Biochemist: The target is the addiction module toxin RelE from Gammaproteobacteria: MRVISKKPIREFWERHPEGRPVLEEWFRKVSRLAAVSFPELRQVFRSADYVDGYTLFDVGGNKYRIATVIHYDRQRLYVREVMTHAEYDRNAWRRK

The starting nanobody, numbered sequentially along its chain, is: QVQLQESGGGLVQAGGSLRLSCAASGSGLNIADMGWYRQAPGKQRELVAVIDDEGTKYADSVKGRFTISRDNAKNTVYLQMDSLRPEDTAVYYCNALLYGPLLKEYWGQGTQVTVSS

Predicted starting complex, target first:
């Protein structure tokens, strides 16, 4: 899938340098993924969840969450928010 | 409300050129991507070109002839159409996808492009 965009991911790991390796790996895995549905995506990302039209990824063993919207027919993944666990719990990703 | 305003369509001879423009207007625009689709009579609407922060994508039928570009300060996308062919005749629609609670898709009214042989 094409990730739109790498910028919010990069900006996040600049604030959280310890997360960079796991976020870079997530980006590589998603960029190579050709899933055509959430069930297929979940075979690769076993902890992914679908909530209110968002696809939510756990990254780094519950340290980070990435909220996305995925257009499977266009093979595009739109990054809505990259968060720590605490930021996710405060619903920060719904404020945008 | 977000609005898309297209311009630049018209009649041109085969081999000619046209430049389409699409300006997005509204407050707090957070654009994920913008692009152009087209629909010829009796056919389904098809992607022509799209531009986002990672680059551009073109339909195979227009590669090397059409160029998409944008001016982020003006929230405007352009389609330069060169070496036009009669089969490029269609209504061209501007499309924008904006960040919101999810993603919100907007369409222009369309502009007619007619390429005569």
């Amino acid at each position: 899938m094409r990730v739109i965009s790498k910028k919010p991911i990069r900006e996040f790991w600049e604030r959280h340098p310890e997360g960079r390796p796991v976020l870079e790996e997530w980006f590589r895995k998603v960029s190579r993924l050709a899933a055509v549905s959430f069930p297929e995506l979940r075979q690769v990302f076993r902890s992914a969840d679908y909530v209110d039209g968002y696809t939510l990824f756990d990254v780094g063993g519950n340290k980070y969450r990435i909220a996305t919207v995925i257009h499977y027919d266009r093979q595009r993944l739109y990054v809505r928010e990259v968060m720590t666990h605490a930021e996710y719990d405060r619903n920060a990703w719904r404020r945008k | 409300q977000v609005q898309l305003q297209e311009s630049g369509g018209g009649l041109v001879q085969a081999g000619g050129s046209l430049r389409l423009s699409c300006a997005a207007s509204g407050s707090g625009l957070n654009i994920a991507d913008m692009g152009w689709y087209r629909q010829a009579p009796g056919k389904q609407r098809e992607l022509v070109a799209v531009i986002d922060d990672e680059g551009t994508k073109y339909a195979d039928s227009v590669k090397g002839r059409f160029t998409i570009s944008r001016d982020n300060a003006k929230n405007t996308v352009y389609l330069q159409m060169d070496s036009l062919r009669p089969e490029d005749t269609a209504v061209y629609y501007c499309n924008a996808l904006l960040y919101g609670p999810l993603l919100k898709e907007y369409w222009g009214q369309g502009t007619q492009v007619t390429v005569s042989s």

Structural biologist: Every structure and change in binding here is predicted, not measured.

Biochemist: Should E54T with Y99M be avoided?

Structural biologist: Yes, predicted binding drops sharply. The binder's E54, in CDR2, hydrogen-bonds with target R2 and K6, while Y99, in CDR3, bonds to the backbone of target I4 and rests against R80. The variant has no reliable pose, and neither mutation can be blamed alone.

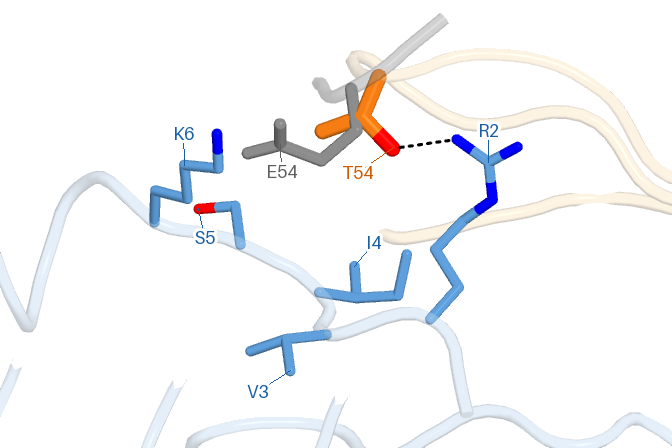
E54T beside target residues R2 to K6, with the old side chain gray, the new one orange and the target blue. These views use one predicted model apiece and draw its polar contacts as dashes; a bond that most other predictions lack is treated as absent in the text.

Biochemist: Is binding gained or reduced with G100W?

Structural biologist: Greatly reduced, in the prediction. This CDR3 glycine's backbone bonds to target R80. With tryptophan the placement becomes uncertain, perhaps because the loop cannot accommodate so large a ring.

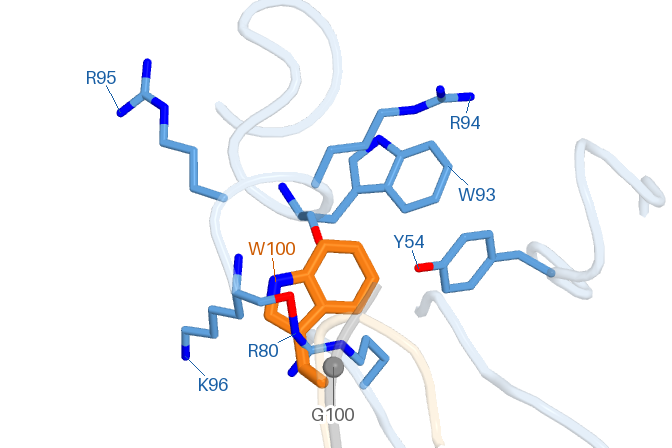
G100W overlaid on the earlier pose, near target Y54, R80 and W93 to K96.

Biochemist: Does E105L strengthen binding?

Structural biologist: No, computed binding gets much weaker. E105, late in CDR3, forms a salt bridge with target R74. Leucine cannot pair with that charge, which may explain why no convincing complex emerges.

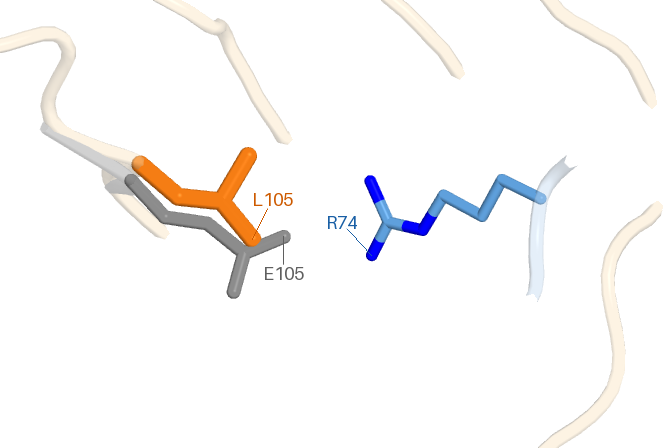
E105L overlaid on the earlier pose, near target R74.

Biochemist: Would a variant with D52G and G100A outcompete the running best?

Structural biologist: No, it is expected to lose badly. The binder's D52, in CDR2, bridges target R2 and R76 and touches I4. Losing both salt bridges is a plausible cause, but G100A comes with it and the pose is unresolved.

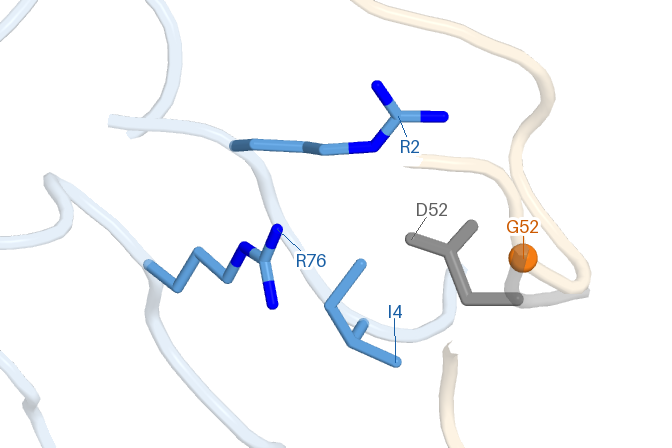
D52G beside target R2, I4 and R76.

Biochemist: Should Y99F be avoided?

Structural biologist: In this background, yes: predicted binding drops. Phenylalanine keeps the ring but lacks the hydroxyl, so it probably forfeits the bond to target I4. There is no dependable pose to confirm that.

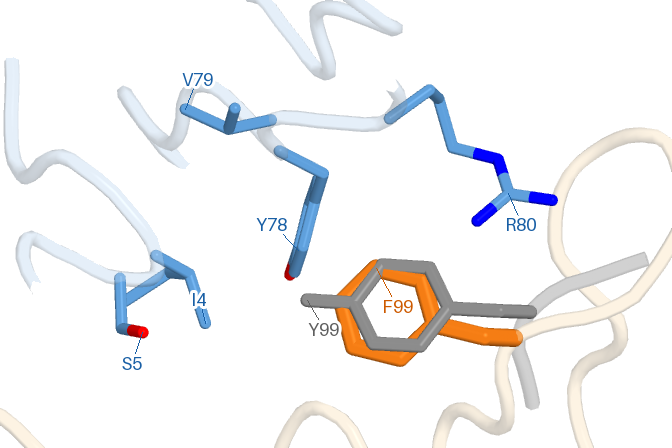
Y99F beside target I4, S5, Y78, V79 and R80.

Biochemist: Is binding gained or reduced with K104E?

Structural biologist: Sharply reduced, as modelled, with no clear binding mode. This CDR3 lysine has no lasting contact with the target, so contacts don't explain the result.

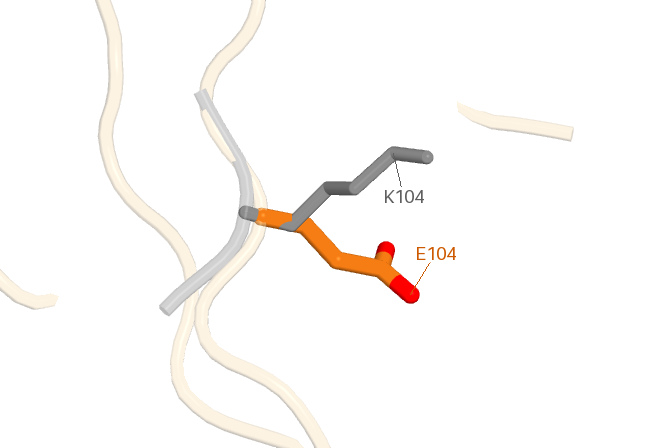
K104E overlaid on the earlier pose, with no target residue close enough to draw.

Biochemist: Do G100R and L102R together strengthen binding?

Structural biologist: No, predicted binding gets far weaker. L102, in CDR3, lies against target G53, Y54 and V69. The variant cannot be placed reliably, but it may suffer from putting charge on that largely nonpolar patch and another arginine near target R80.

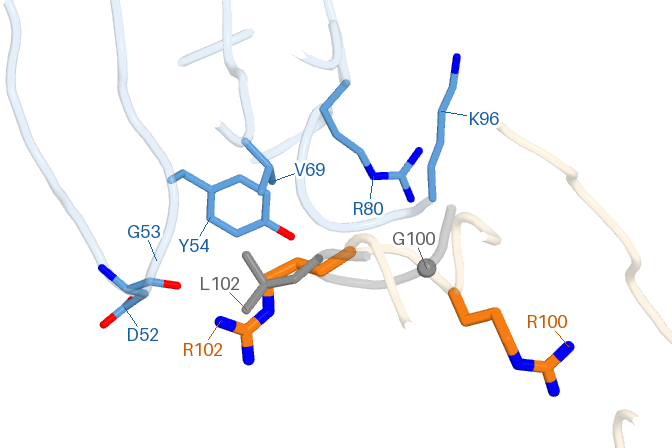
L102R and G100R overlaid on the earlier pose, near target D52, G53, Y54, V69, R80 and K96.

Biochemist: Would the L97V variant outcompete the running best?

Structural biologist: Yes, the prediction says it would, so it becomes the running best. This CDR3 leucine touches target H71 and Y78, whereas valine keeps only Y78. Meanwhile, binder E54 gains contact with target K6 and loses its backbone bond to R2. The smaller side chain may let the loop settle better, though the contacts offer no obvious reason.

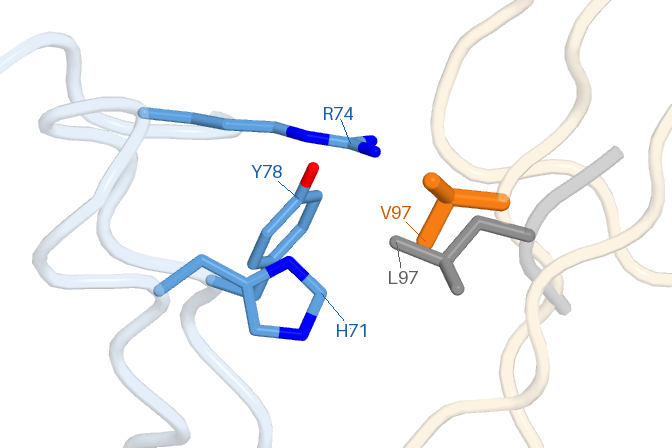
L97V beside target H71, R74 and Y78.

Biochemist: Should V97L with P101N be avoided?

Structural biologist: Yes, computed binding drops. Leucine regains target H71, and the asparagine in CDR3 keeps proline's backbone bonds to target Y54 and R80, but binder L102 loses its backbone bond to R80. Undoing the helpful valine could account for the decline, so V97 stays.

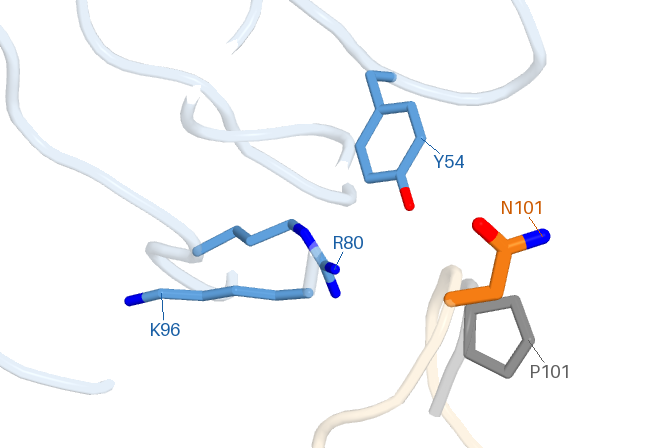
P101N beside target Y54, R80 and K96.

Biochemist: Is binding gained or reduced with L102F?

Structural biologist: Predicted binding is heavily reduced. In the running best, L102 sits against target G53 and Y54, with its backbone bonded to R80. Phenylalanine is also hydrophobic yet yields no trustworthy pose, suggesting that shape matters here.

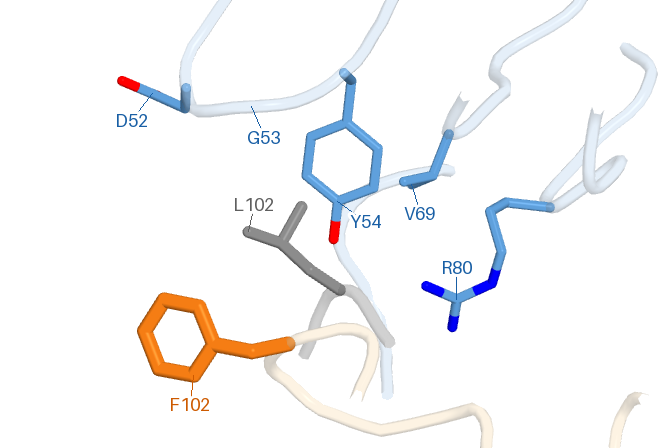
L102F overlaid on the earlier pose, near target D52, G53, Y54, V69 and R80.

Biochemist: Do D33R and V97I strengthen binding?

Structural biologist: No, modelled binding gets much weaker and the pose is uncertain. D33, in CDR1, forms a salt bridge with target R76 and a hydrogen bond with Y78. Arginine would likely repel R76, although the larger isoleucine next to Y78 may contribute.

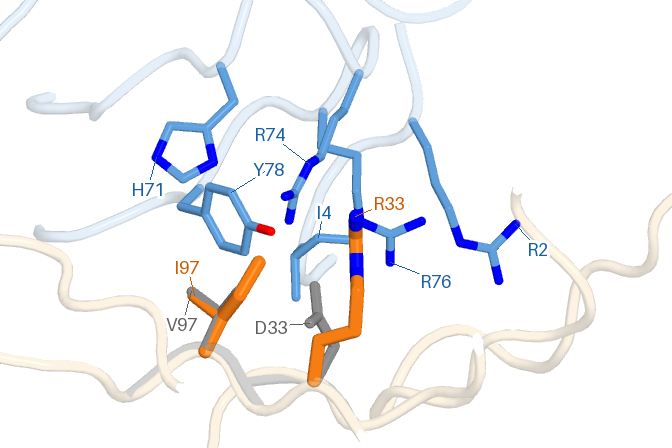
D33R and V97I overlaid on the earlier pose, near target R2, I4, H71, R74, R76 and Y78.

Biochemist: Would a variant with G55D and E105L outcompete the running best?

Structural biologist: No, it is predicted to lose by a wide margin. G55, in CDR2, only grazes target R2. Any benefit of an acid there fails to offset leucine's removal of the bridge to target R74, and no firm pose appears.

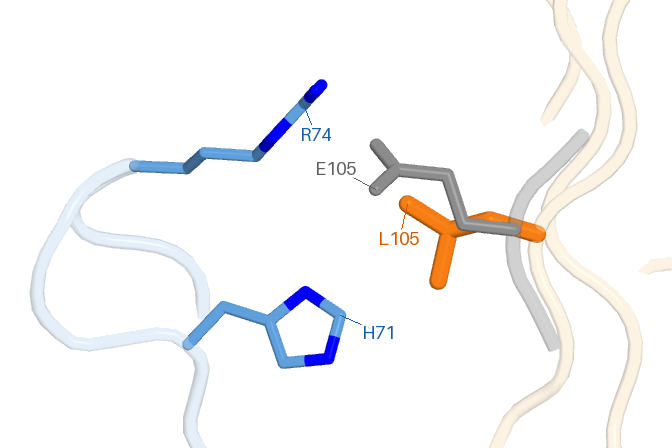
E105L beside target H71 and R74.

Biochemist: Should E105Y be avoided?

Structural biologist: Yes, predicted binding falls steeply, with no settled placement. Tyrosine can hydrogen-bond but, like leucine, is uncharged. That suggests these designs rely on the acid facing target R74.

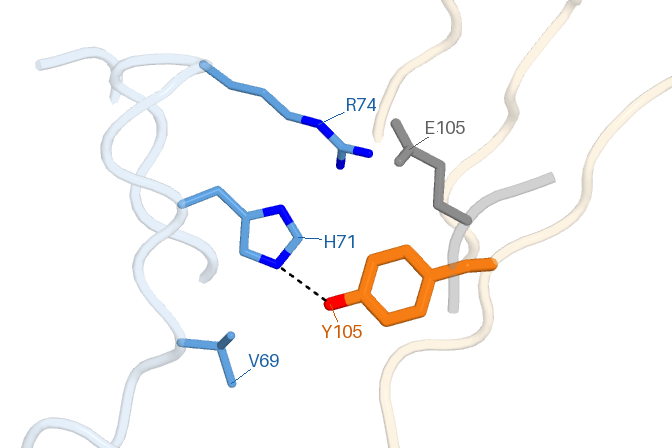
E105Y beside target V69, H71 and R74.

Biochemist: Is binding gained or reduced with A32N and G55E?

Structural biologist: Greatly reduced, by computation. A32, in CDR1, nestles against target Y78, where a larger polar group may fit poorly. Without a credible pose, I cannot separate that from adding glutamate near target R2.

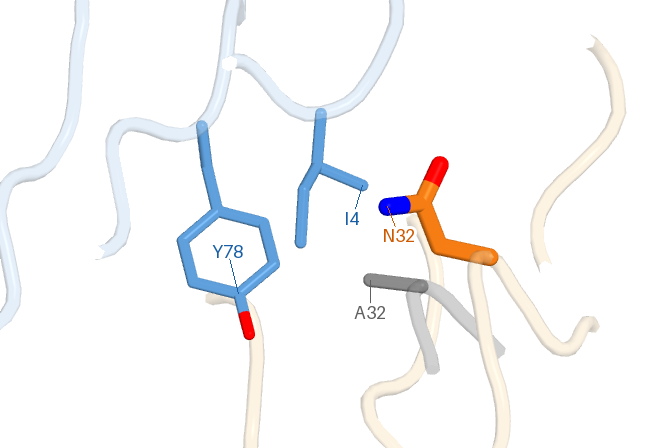
A32N beside target I4 and Y78.

Biochemist: Do Y99F and P101N together strengthen binding?

Structural biologist: Yes, predicted binding strengthens, and both join V97 in the running best. By now Y99 only leans on target R80, without its bond to I4, and phenylalanine does the same. N101 keeps the backbone bond to target Y54 and gains contact with K96, while it and L102 lose their bonds to R80. Both mutations appeared in losing variants, so their value seems to depend on each other or on V97.

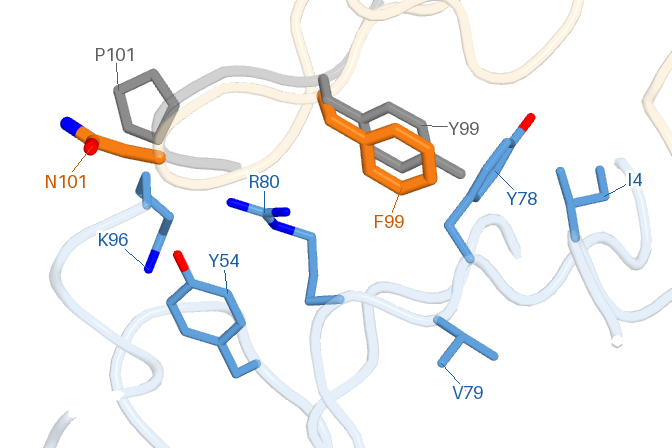
P101N and Y99F beside target I4, Y54, Y78, V79, R80 and K96.

Biochemist: Would a variant with A32N and D33L outcompete the running best?

Structural biologist: No, it is expected to fall far behind, and its placement is unreliable. Both CDR1 residues contact target Y78, and leucine can make neither aspartate's hydrogen bond to it nor the bridge to R76. Either mutation could be responsible.

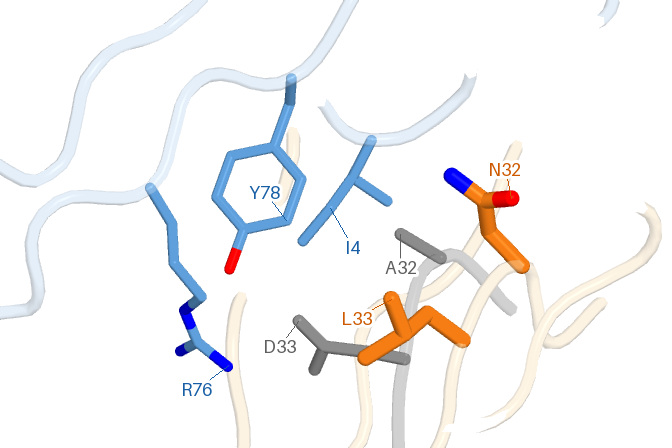
D33L and A32N beside target I4, R76 and Y78.

Biochemist: Should G100V be avoided?

Structural biologist: No, it boosts predicted binding and is kept. Glycine's backbone bond to target R80 disappears, and valine makes no steady contact. However, binder D33 gains a salt bridge to target R74, and framework Y37 and CDR3 N95 gain hydrogen bonds to it. Binder E54 loses its packing against target K6, N101 its bond to Y54, and L102 its contact with G53. Valine may act by reshaping the loop. The earlier substitutions here differ in both side chain and background, so they do not show that glycine is required.

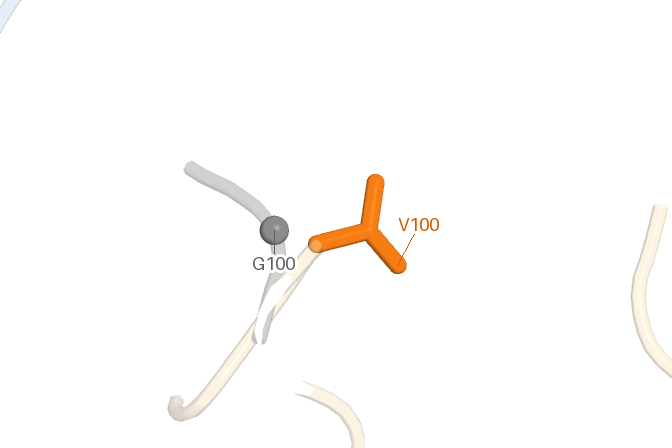
G100V, with no target residue close enough to draw.

Biochemist: Which design is best overall?

Structural biologist: The one carrying L97V, Y99F, G100V and P101N, with a confidently modelled interface and far better predicted binding than the start: QVQLQESGGGLVQAGGSLRLSCAASGSGLNIADMGWYRQAPGKQRELVAVIDDEGTKYADSVKGRFTISRDNAKNTVYLQMDSLRPEDTAVYYCNAVLFVNLLKEYWGQGTQVTVSS

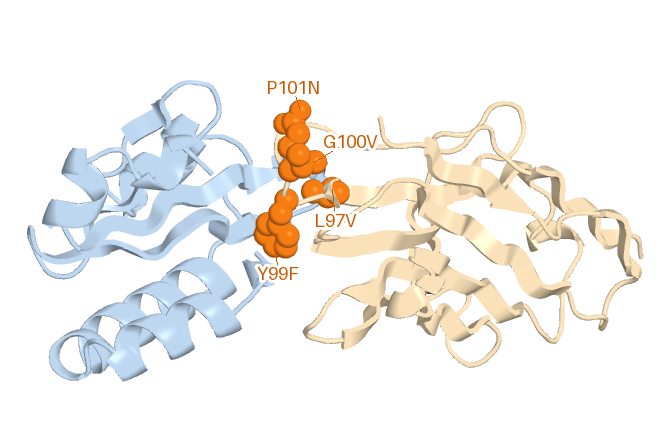
The final complex, with the target pale blue, the binder pale orange and the side chains that differ from the start as orange spheres.

Biochemist: What does this target want from a binder?

Structural biologist: The predictions favor acids facing its arginines: binder D52 for target R2 and R76, and D33 for R74 and R76. Binder Y37 and N95 add hydrogen bonds to R74, and E54 bonds to the backbone of target K6.

They also favor compact, nonpolar side chains for packing: binder A32 and V97 on target Y78, V50 on R76, L102 on V69, Y78 and R80, and L103 on G53, Y54 and V69. Binder residues 99 to 101 make no steady contact in the final model and may mainly set the loop's shape.

The predictions argue against tryptophan at binder position 100, phenylalanine at 102 and glutamate at 104, and, from paired mutations only, against replacing A32, D33 or D52. Replacing E105 is also disfavored, though in the final model it rests on target H71 near the like-charged D73, so its earlier role may no longer hold.